Student: The starting design is a nanobody against an antitoxin Xre-like helix-turn-helix domain-containing protein from Gammaproteobacteria.

Target: MYNQDVTARRGIAQLALKGFFNMASRWQLTRPEAMTLLGLTATSTYANWKNGKTGTIPRDTLERISYLLNIDDSLRAYLPTDTAIIQRLRHPQTPHEKSTSFIERMLQGNVIDIYLVQQELLQHGEQARKQAG

Starting nanobody: QVQLVESGGGLVQPGGSLRLSCAASGFISPNYSDNWVRQPPGKGLEWVSGISPRRDTTTYADSVEGRFTIIRDNDKKMVYLQMTSLKTEDTAVYYCARYDILTGFGKPDHEGQGTQVTVSS

Here is the predicted structure of the unmutated complex.
Amino acid sequence: MYNQDVTARRGIAQLALKGFFNMASRWQLTRPEAMTLLGLTATSTYANWKNGKTGTIPRDTLERISYLLNIDDSLRAYLPTDTAIIQRLRHPQTPHEKSTSFIERMLQGNVIDIYLVQQELLQHGEQARKQAG
Amino acid sequence: QVQLVESGGGLVQPGGSLRLSCAASGFISPNYSDNWVRQPPGKGLEWVSGISPRRDTTTYADSVEGRFTIIRDNDKKMVYLQMTSLKTEDTAVYYCARYDILTGFGKPDHEGQGTQVTVSS
Repeated sequence: MYNQDVTARRGIAQLALKGFFNMASRWQLTRPEAMTLLGLTATSTYANWKNGKTGTIPRDTLERISYLLNIDDSLRAYLPTDTAIIQRLRHPQTPHEKSTSFIERMLQGNVIDIYLVQQELLQHGEQARKQAG
Repeated sequence: QVQLVESGGGLVQPGGSLRLSCAASGFISPNYSDNWVRQPPGKGLEWVSGISPRRDTTTYADSVEGRFTIIRDNDKKMVYLQMTSLKTEDTAVYYCARYDILTGFGKPDHEGQGTQVTVSS
């Protein structure tokens, strides 16, 4: 394989970021919410990334994006609309629910918070695909 | 075992069209992206286009945007690059490459052998 990978790496990171921003739009995330999920504190960096003006993308950010895109994919396996997905993300479980929604858990700001939601929802998505088949 | 095999290259005149195909057998992780990269003569590898696993996101290098379209057909396990309005600077060996955004940072996890595209009068 070729090892001139700087351009390819940037293209892949931009694809990941574009995927994130498309998902963020479909989830109707606010800017503070999207920044928290990306692990960003600087609004100028957020604006640059949203406009495709990226420098080096931290591995932490790529991990966050990968987990978030998997979460979206798992939800779409059994929820037919963006409205249903948003409701699932923001609504606490009932009864015997945990006290927080999936989005609130992820907004605690650590990569592990997103990872744990991913793991829970991967199980749900896999079962939905088996039932549909 | 993932196998990537490119085809569809050839000689074409400027302004012409060509469709590259990539047969992508094997398991596809939700974290993979499918990409076309190219190597023009005497130059390094240049990323051309990528598509997300669910096909809801595509991106293109500035030099090809508006002229090239990346397409993924999950049922047929095929990735295509539809090229139109070809220019001599599009002359290159074209590779399809699969990157996992978690582990494939910098290098693709899988790549094909490449297919030659030559655009000349």

How does it sit on the target?

Tutor: The structures and binding effects here are all computed, not measured. Numbering runs sequentially along each chain, with no antibody scheme.

Binder W47, T57, T59, Y99 and I101 lie along a helical stretch of the target from T7 to N22. On another helical stretch, binder L102 rests against target L62, E63 and S66, binder N31 hydrogen-bonds to target S66, and binder R54 forms a salt bridge with target D73.

Student: Could S33R/G50K/R54S/Y99F in the binder weaken the interaction?

Tutor: Yes, it is predicted to, so the starting design stays. The variant has no reliable pose. Long, charged side chains replace small ones that graze target I12 or L15, and serine cannot keep the salt bridge to target D73. Crowding or the lost charge could be responsible.

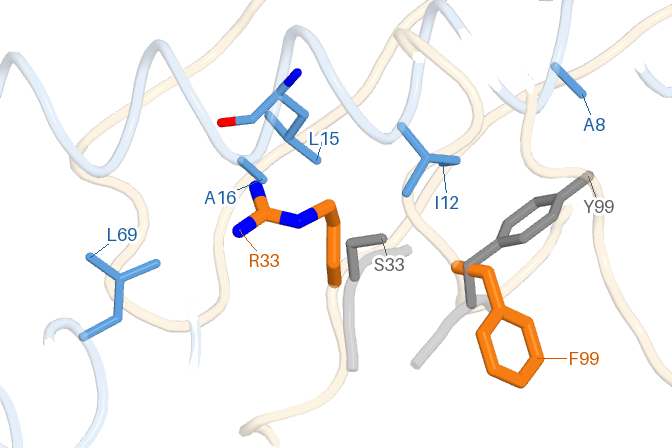
Binder Y99F and S33R overlaid on the earlier pose near target A8, I12 and L15, with old side chains gray, new ones orange and target residues blue. Throughout, dashed lines are the polar contacts of just the one model drawn; the text goes by what most predictions agree on, which may be fewer bonds.

Student: Is the interaction likely to be reinforced by F105D?

Tutor: Yes, stronger binding is predicted, making this the best design so far. Phenylalanine rests against target R9 and L62, whereas aspartate makes a backbone hydrogen bond to R9. Binder I101 also gains packing against target I12 and I65, and binder K107 against target Y2. The smaller, acidic residue may let the loop settle better beside a basic patch.

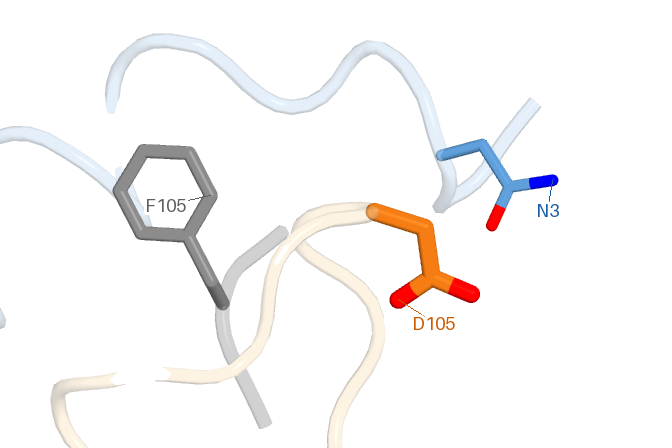
Binder F105D near target N3, with the old binder overlaid on the new pose.

Student: Would P30G/N35H/R54K/I101L gain or lose affinity?

Tutor: It is expected to lose affinity. Glycine gives up proline's packing against target L69, N70 and D73. Leucine keeps target I12 but misses A16, I65 and S66, and binder K54 touches target D73 without a salt bridge. New contacts, including binder H35 with target I12 and binder R55 with target D73, apparently cannot compensate.

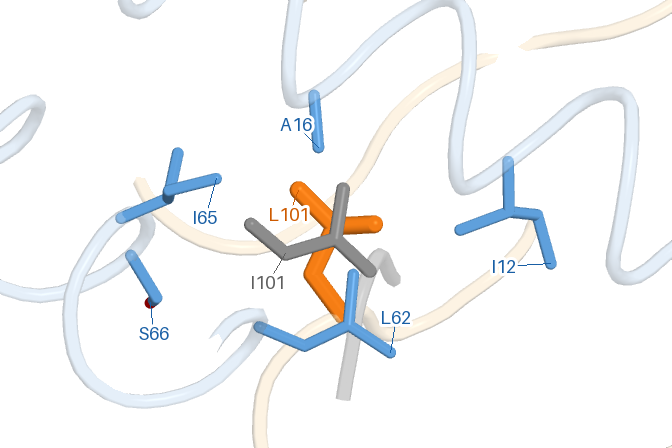
Binder I101L among target I12, A16, I65 and S66.

Student: Could I28T/P30A/R54K/G104T weaken binding?

Tutor: Unlikely; predicted binding stays similar, and the mutations are not kept. Binder position 28 has no lasting contact either way, and 104 only skims the target. Binder A30 retains just L69 of proline's target partners, while binder K54 still pairs with target D73. These modest changes seem tolerated together.

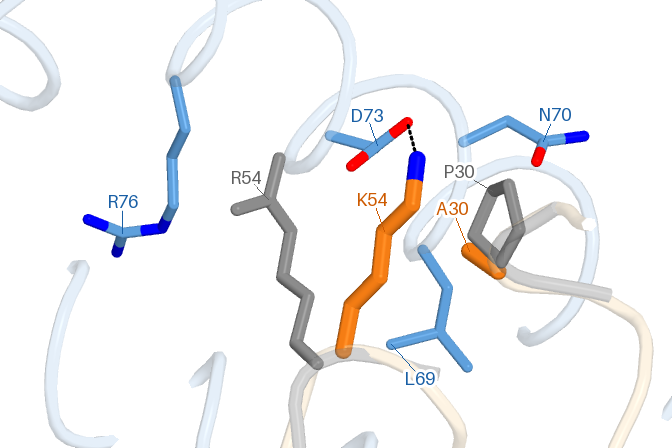
Binder R54K and P30A beside target L69, N70, D73 and R76.

Student: Is R54K alone likely to reinforce the interaction?

Tutor: No, modelled binding is left about as it is, so arginine stays. Lysine preserves the salt bridge to target D73 but loses arginine's packing there and against target R76, whose like charge remains close. Either positive side chain appears to serve.

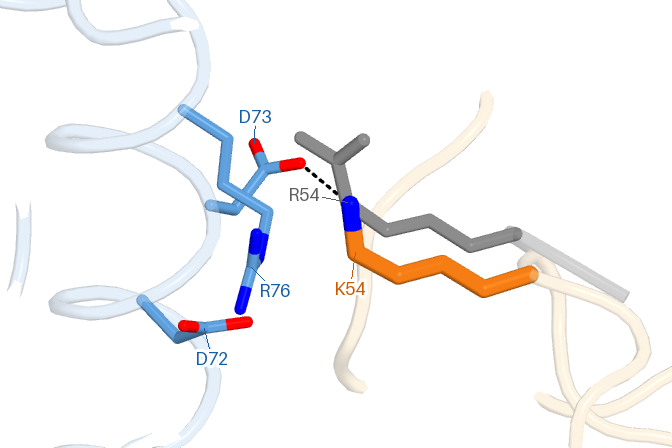
Binder R54K near target D72, D73 and R76.

Student: How would you assess the affinity of P30R/G50V/L102M/K107N?

Tutor: A large loss is predicted, with no dependable pose. The mutations replace binder P30, which lies against target L69, N70 and D73, and binder L102, which nestles among target L62, E63 and S66. They also add bulk near target L15 and alter the residue touching target Y2. The blame cannot be assigned to any one change.

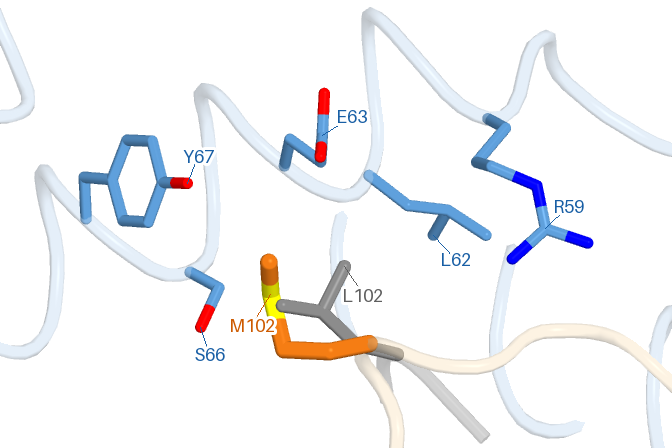
Binder L102M among target R59, L62, E63 and S66.

Student: Could G104R weaken the interaction?

Tutor: Unlikely; it is predicted to strengthen it, and joins F105D in the best design so far. Glycine hardly reaches target R59, whereas arginine lies against it. Arginines can stack despite their like charges, so the added surface may outweigh the repulsion. That explanation is tentative, since binder I101 and K107 lose some packing.

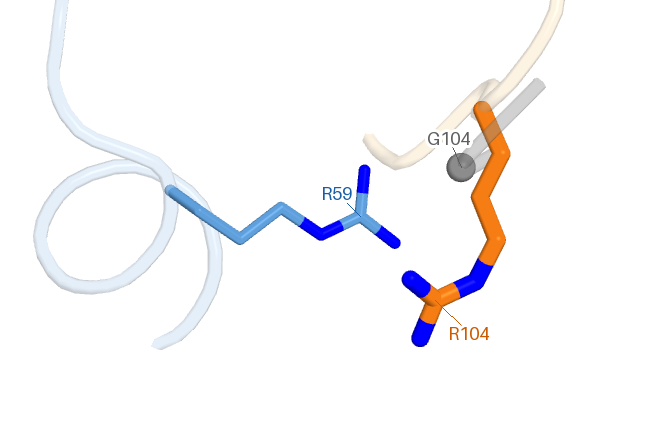
Binder G104R beside target R59.

Student: Is binding likely to be reinforced by N31S/G50W/T58E/L102N?

Tutor: No, it is expected to be severely undermined, and no trustworthy pose emerges. Serine may be too short for binder N31's hydrogen bonds to target S66 and N70. Polar asparagine is probably a poor substitute for leucine against target L62, and tryptophan could crowd target L15. These possible causes remain entangled.

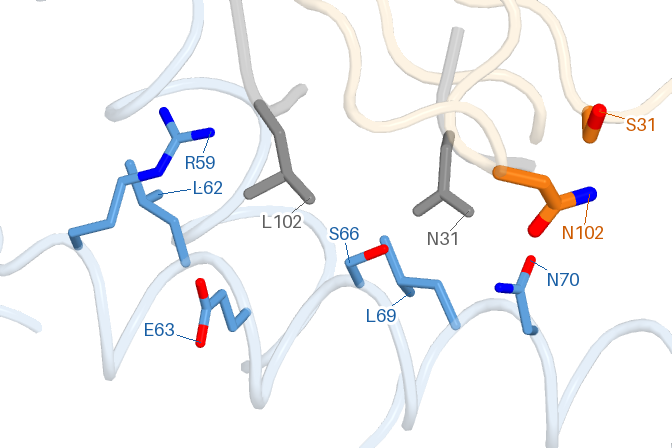
Binder L102N and N31S overlaid on the earlier pose near target R59, L62, S66 and N70.

Student: Is D100H likely to gain or lose affinity?

Tutor: A gain is predicted, so it is carried forward. Both side chains merely brush target I12, which does not explain the improvement. Elsewhere, backbone hydrogen bonds appear between binder N31 and target S66 and between binder R104 and target R9, while binder L102 loses packing against S66. The effect may be indirect, through loop shape.

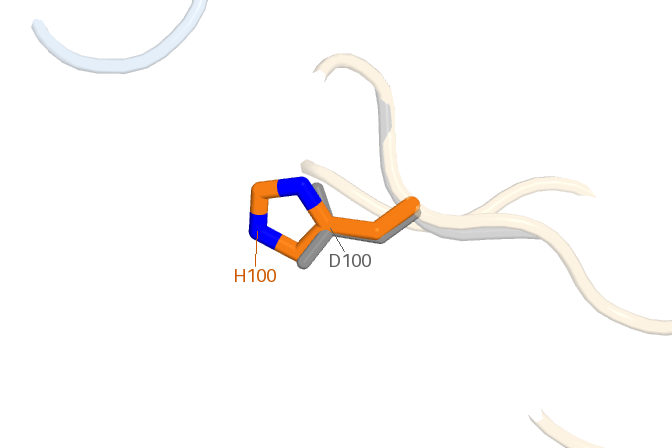
Binder D100H, with no target residue close enough to draw.

Student: Could P30A/R54K/T57L/H100D weaken the interaction?

Tutor: Unlikely; computed binding stays similar, and the best design so far is unchanged. Binder L57 reaches target N22 as well as K18, binder A30 loses target N70, and the salt bridge to target D73 survives. The hydrogen bonds that arrived with binder H100 disappear. Extra packing at 57 might offset that reversal, though this design does not isolate it.

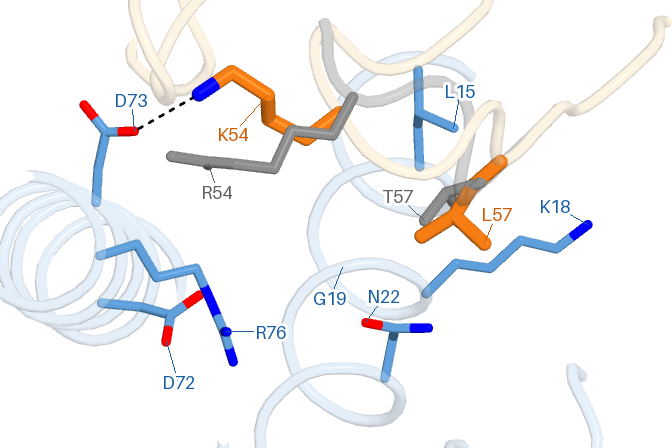
Binder T57L and R54K with target K18, N22, D73 and R76.

Student: Is G50Y likely to reinforce binding?

Tutor: No, predicted binding is far weaker. Glycine only grazes target L15, yet with tyrosine the binder cannot be placed reliably. Because this mutation stands alone, it suggests there is no room for a ring here. A residue with little contact can matter for the space it leaves.

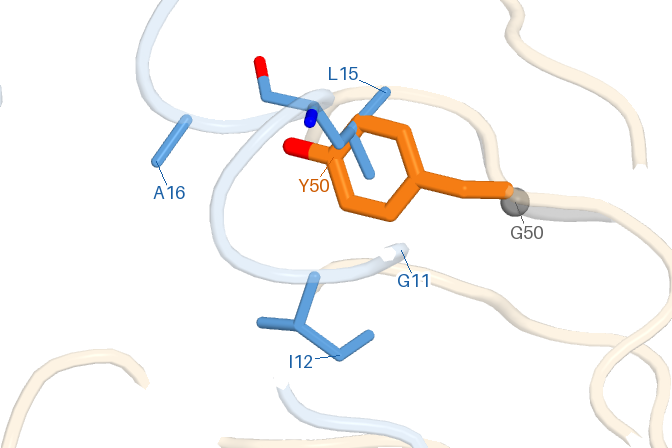
Binder G50Y overlaid on the earlier pose near target G11, I12, L15 and A16.

Student: Would N35I gain or lose affinity?

Tutor: It is predicted to lose a great deal. Asparagine lightly touches target I12, while isoleucine makes no lasting contact. Packing also disappears between binder T59 and target K18 and between binder R104 and target R59, although binder T57 gains target G19. These shifts hardly explain so large a loss; perhaps asparagine supports the shape of the binding face.

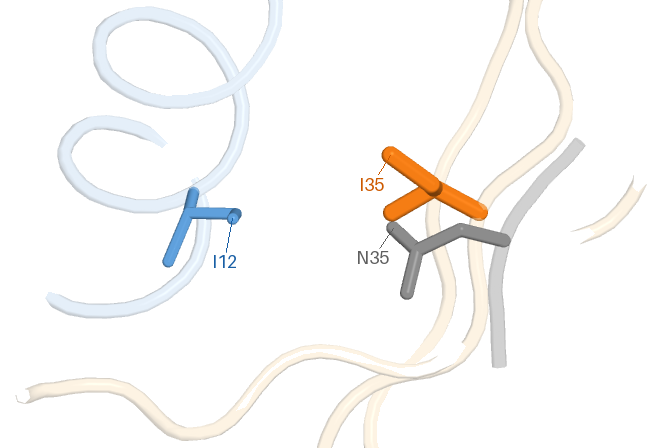
Binder N35I near target I12.

Student: Could Y32D/R54K/R55D/T57F weaken the interaction?

Tutor: Unlikely; it is expected to strengthen it, and this becomes the best design so far. Binder R55 has no stable partner, but D55 forms a salt bridge with target R76. Binder F57 covers target K18, G19 and N22, where threonine meets only K18. Binder position 32 stays out of contact and 54 keeps its bridge. Charge matching and broader packing are both plausible contributors.

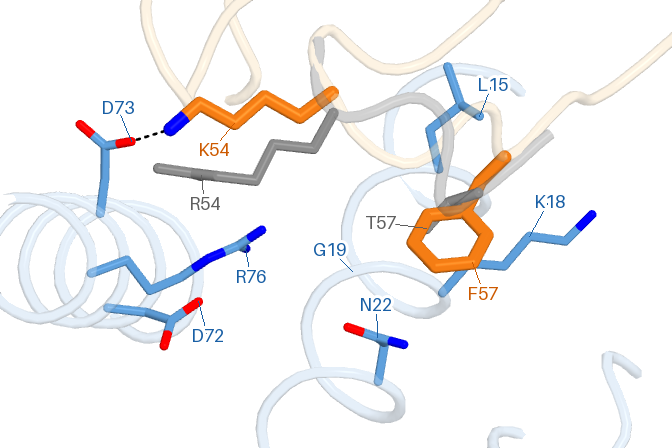
Binder T57F and R54K with target K18, G19, N22 and D73.

Student: Is the interaction likely to be reinforced by N31Y/T59E/H100M/I101W?

Tutor: No, it is predicted to be badly undermined, leaving no credible pose. Large rings replace binder N31, which hydrogen-bonds to target S66 and N70, and binder I101, which fits among target A16, L62 and S66. Glutamate also brings charge to where threonine meets target Q14 and L15. Overfilling or a buried charge could explain the loss.

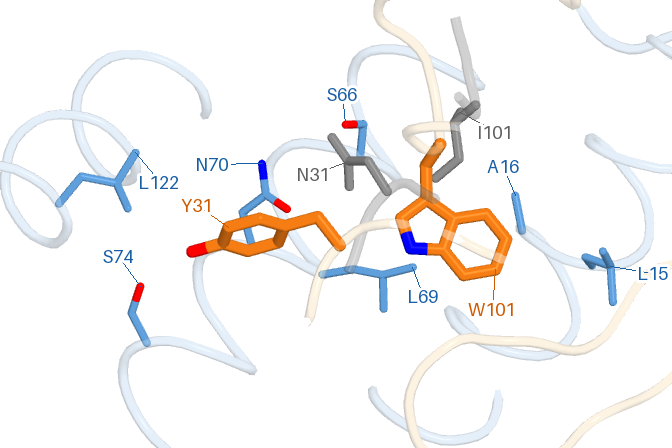
Binder I101W and N31Y with target A16, S66, L69 and N70.

Student: How would you assess the affinity of G50V alone?

Tutor: A loss is expected, so glycine stays. Valine makes fuller contact with target L15, as does binder S52, but binder T59 loses its hold on that residue. Even a modest side chain may shift how the helix sits, consistent with the greater penalty for tyrosine.

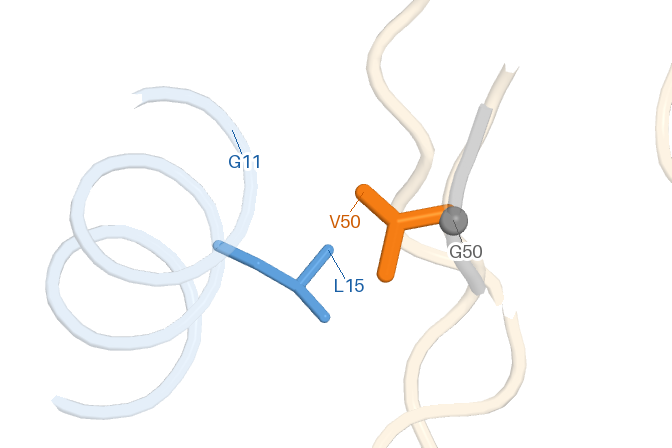
Binder G50V beside target G11 and L15.

Student: Could K54R weaken binding?

Tutor: Unlikely; the prediction is about the same, and lysine is retained. Both residues form the salt bridge with target D73. Binder P30 regains target N70 while binder L45 loses packing against target Q4. Again, charge at 54 seems to matter more than shape.

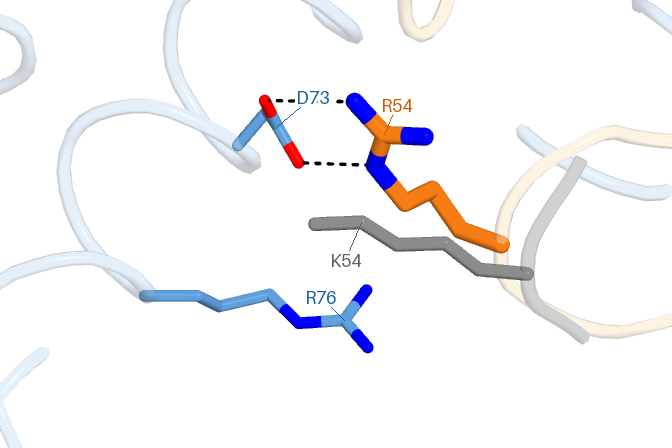
Binder K54R beside target D73 and R76.

Student: Is D32Y likely to reinforce the interaction?

Tutor: No, predicted binding is essentially unchanged, so aspartate stays. Neither residue keeps contact with the target, and the gains and losses in packing elsewhere seem to balance. Since reversing either Y32D or R54K makes little difference, the earlier gain probably comes from R55D, T57F or both.

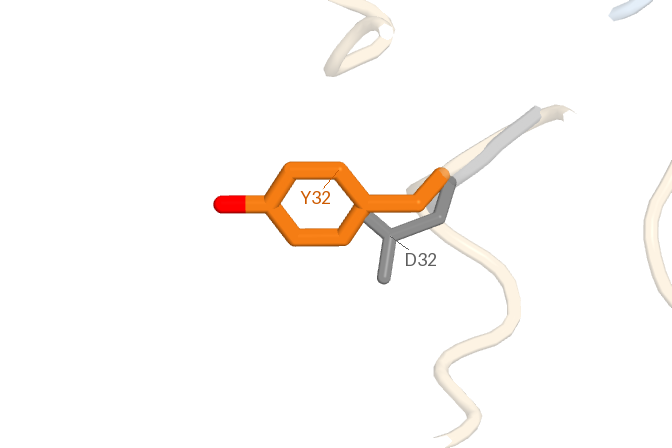
Binder D32Y, with no target residue close enough to draw.

Student: Which design is best overall?

Tutor: The one carrying Y32D/R54K/R55D/T57F/D100H/G104R/F105D. It is predicted to bind far better than the start, with a confidently modelled interface.

Its sequence is: QVQLVESGGGLVQPGGSLRLSCAASGFISPNDSDNWVRQPPGKGLEWVSGISPKDDFTTYADSVEGRFTIIRDNDKKMVYLQMTSLKTEDTAVYYCARYHILTRDGKPDHEGQGTQVTVSS

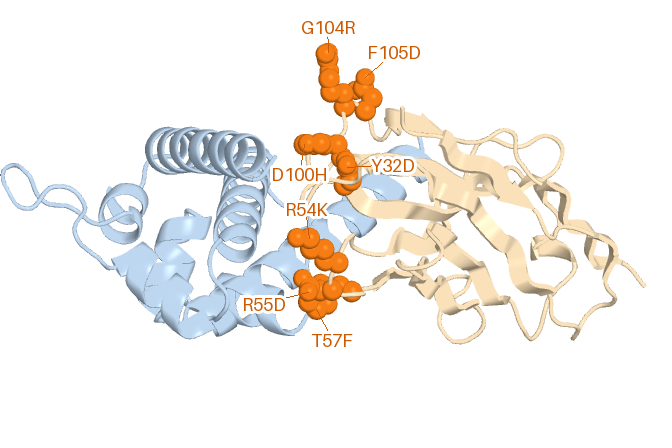
The whole final complex, with the target pale blue, the binder pale orange and side chains that differ from the start as orange spheres.

Student: What does this target want from a binder?

Tutor: The predictions favor close hydrophobic packing across both helical stretches. Aromatic binder W47 and Y99 cover the target from T7 to I12, while aliphatic binder I101 and L102 fit around target L62 and S66. Binder P30 rests against target L69 and D73, and binder N31 supplies an amide for hydrogen bonds to target S66 and N70.

They also favor lysine or arginine at binder 54 for target D73, an acid at 55 for target R76, and a broad hydrophobic side chain at 57 over target K18, G19 and N22, though the benefits of 55 and 57 are not separated. Binder H100, R104 and D105 each improve predicted binding, possibly by shaping their loop.

The predictions argue against adding bulk at binder G50 or replacing binder N35 with isoleucine, although both residues scarcely touch the target. Large rings at binder 31 and 101 and a polar residue at 102 also look risky, but that evidence comes only from combined mutations.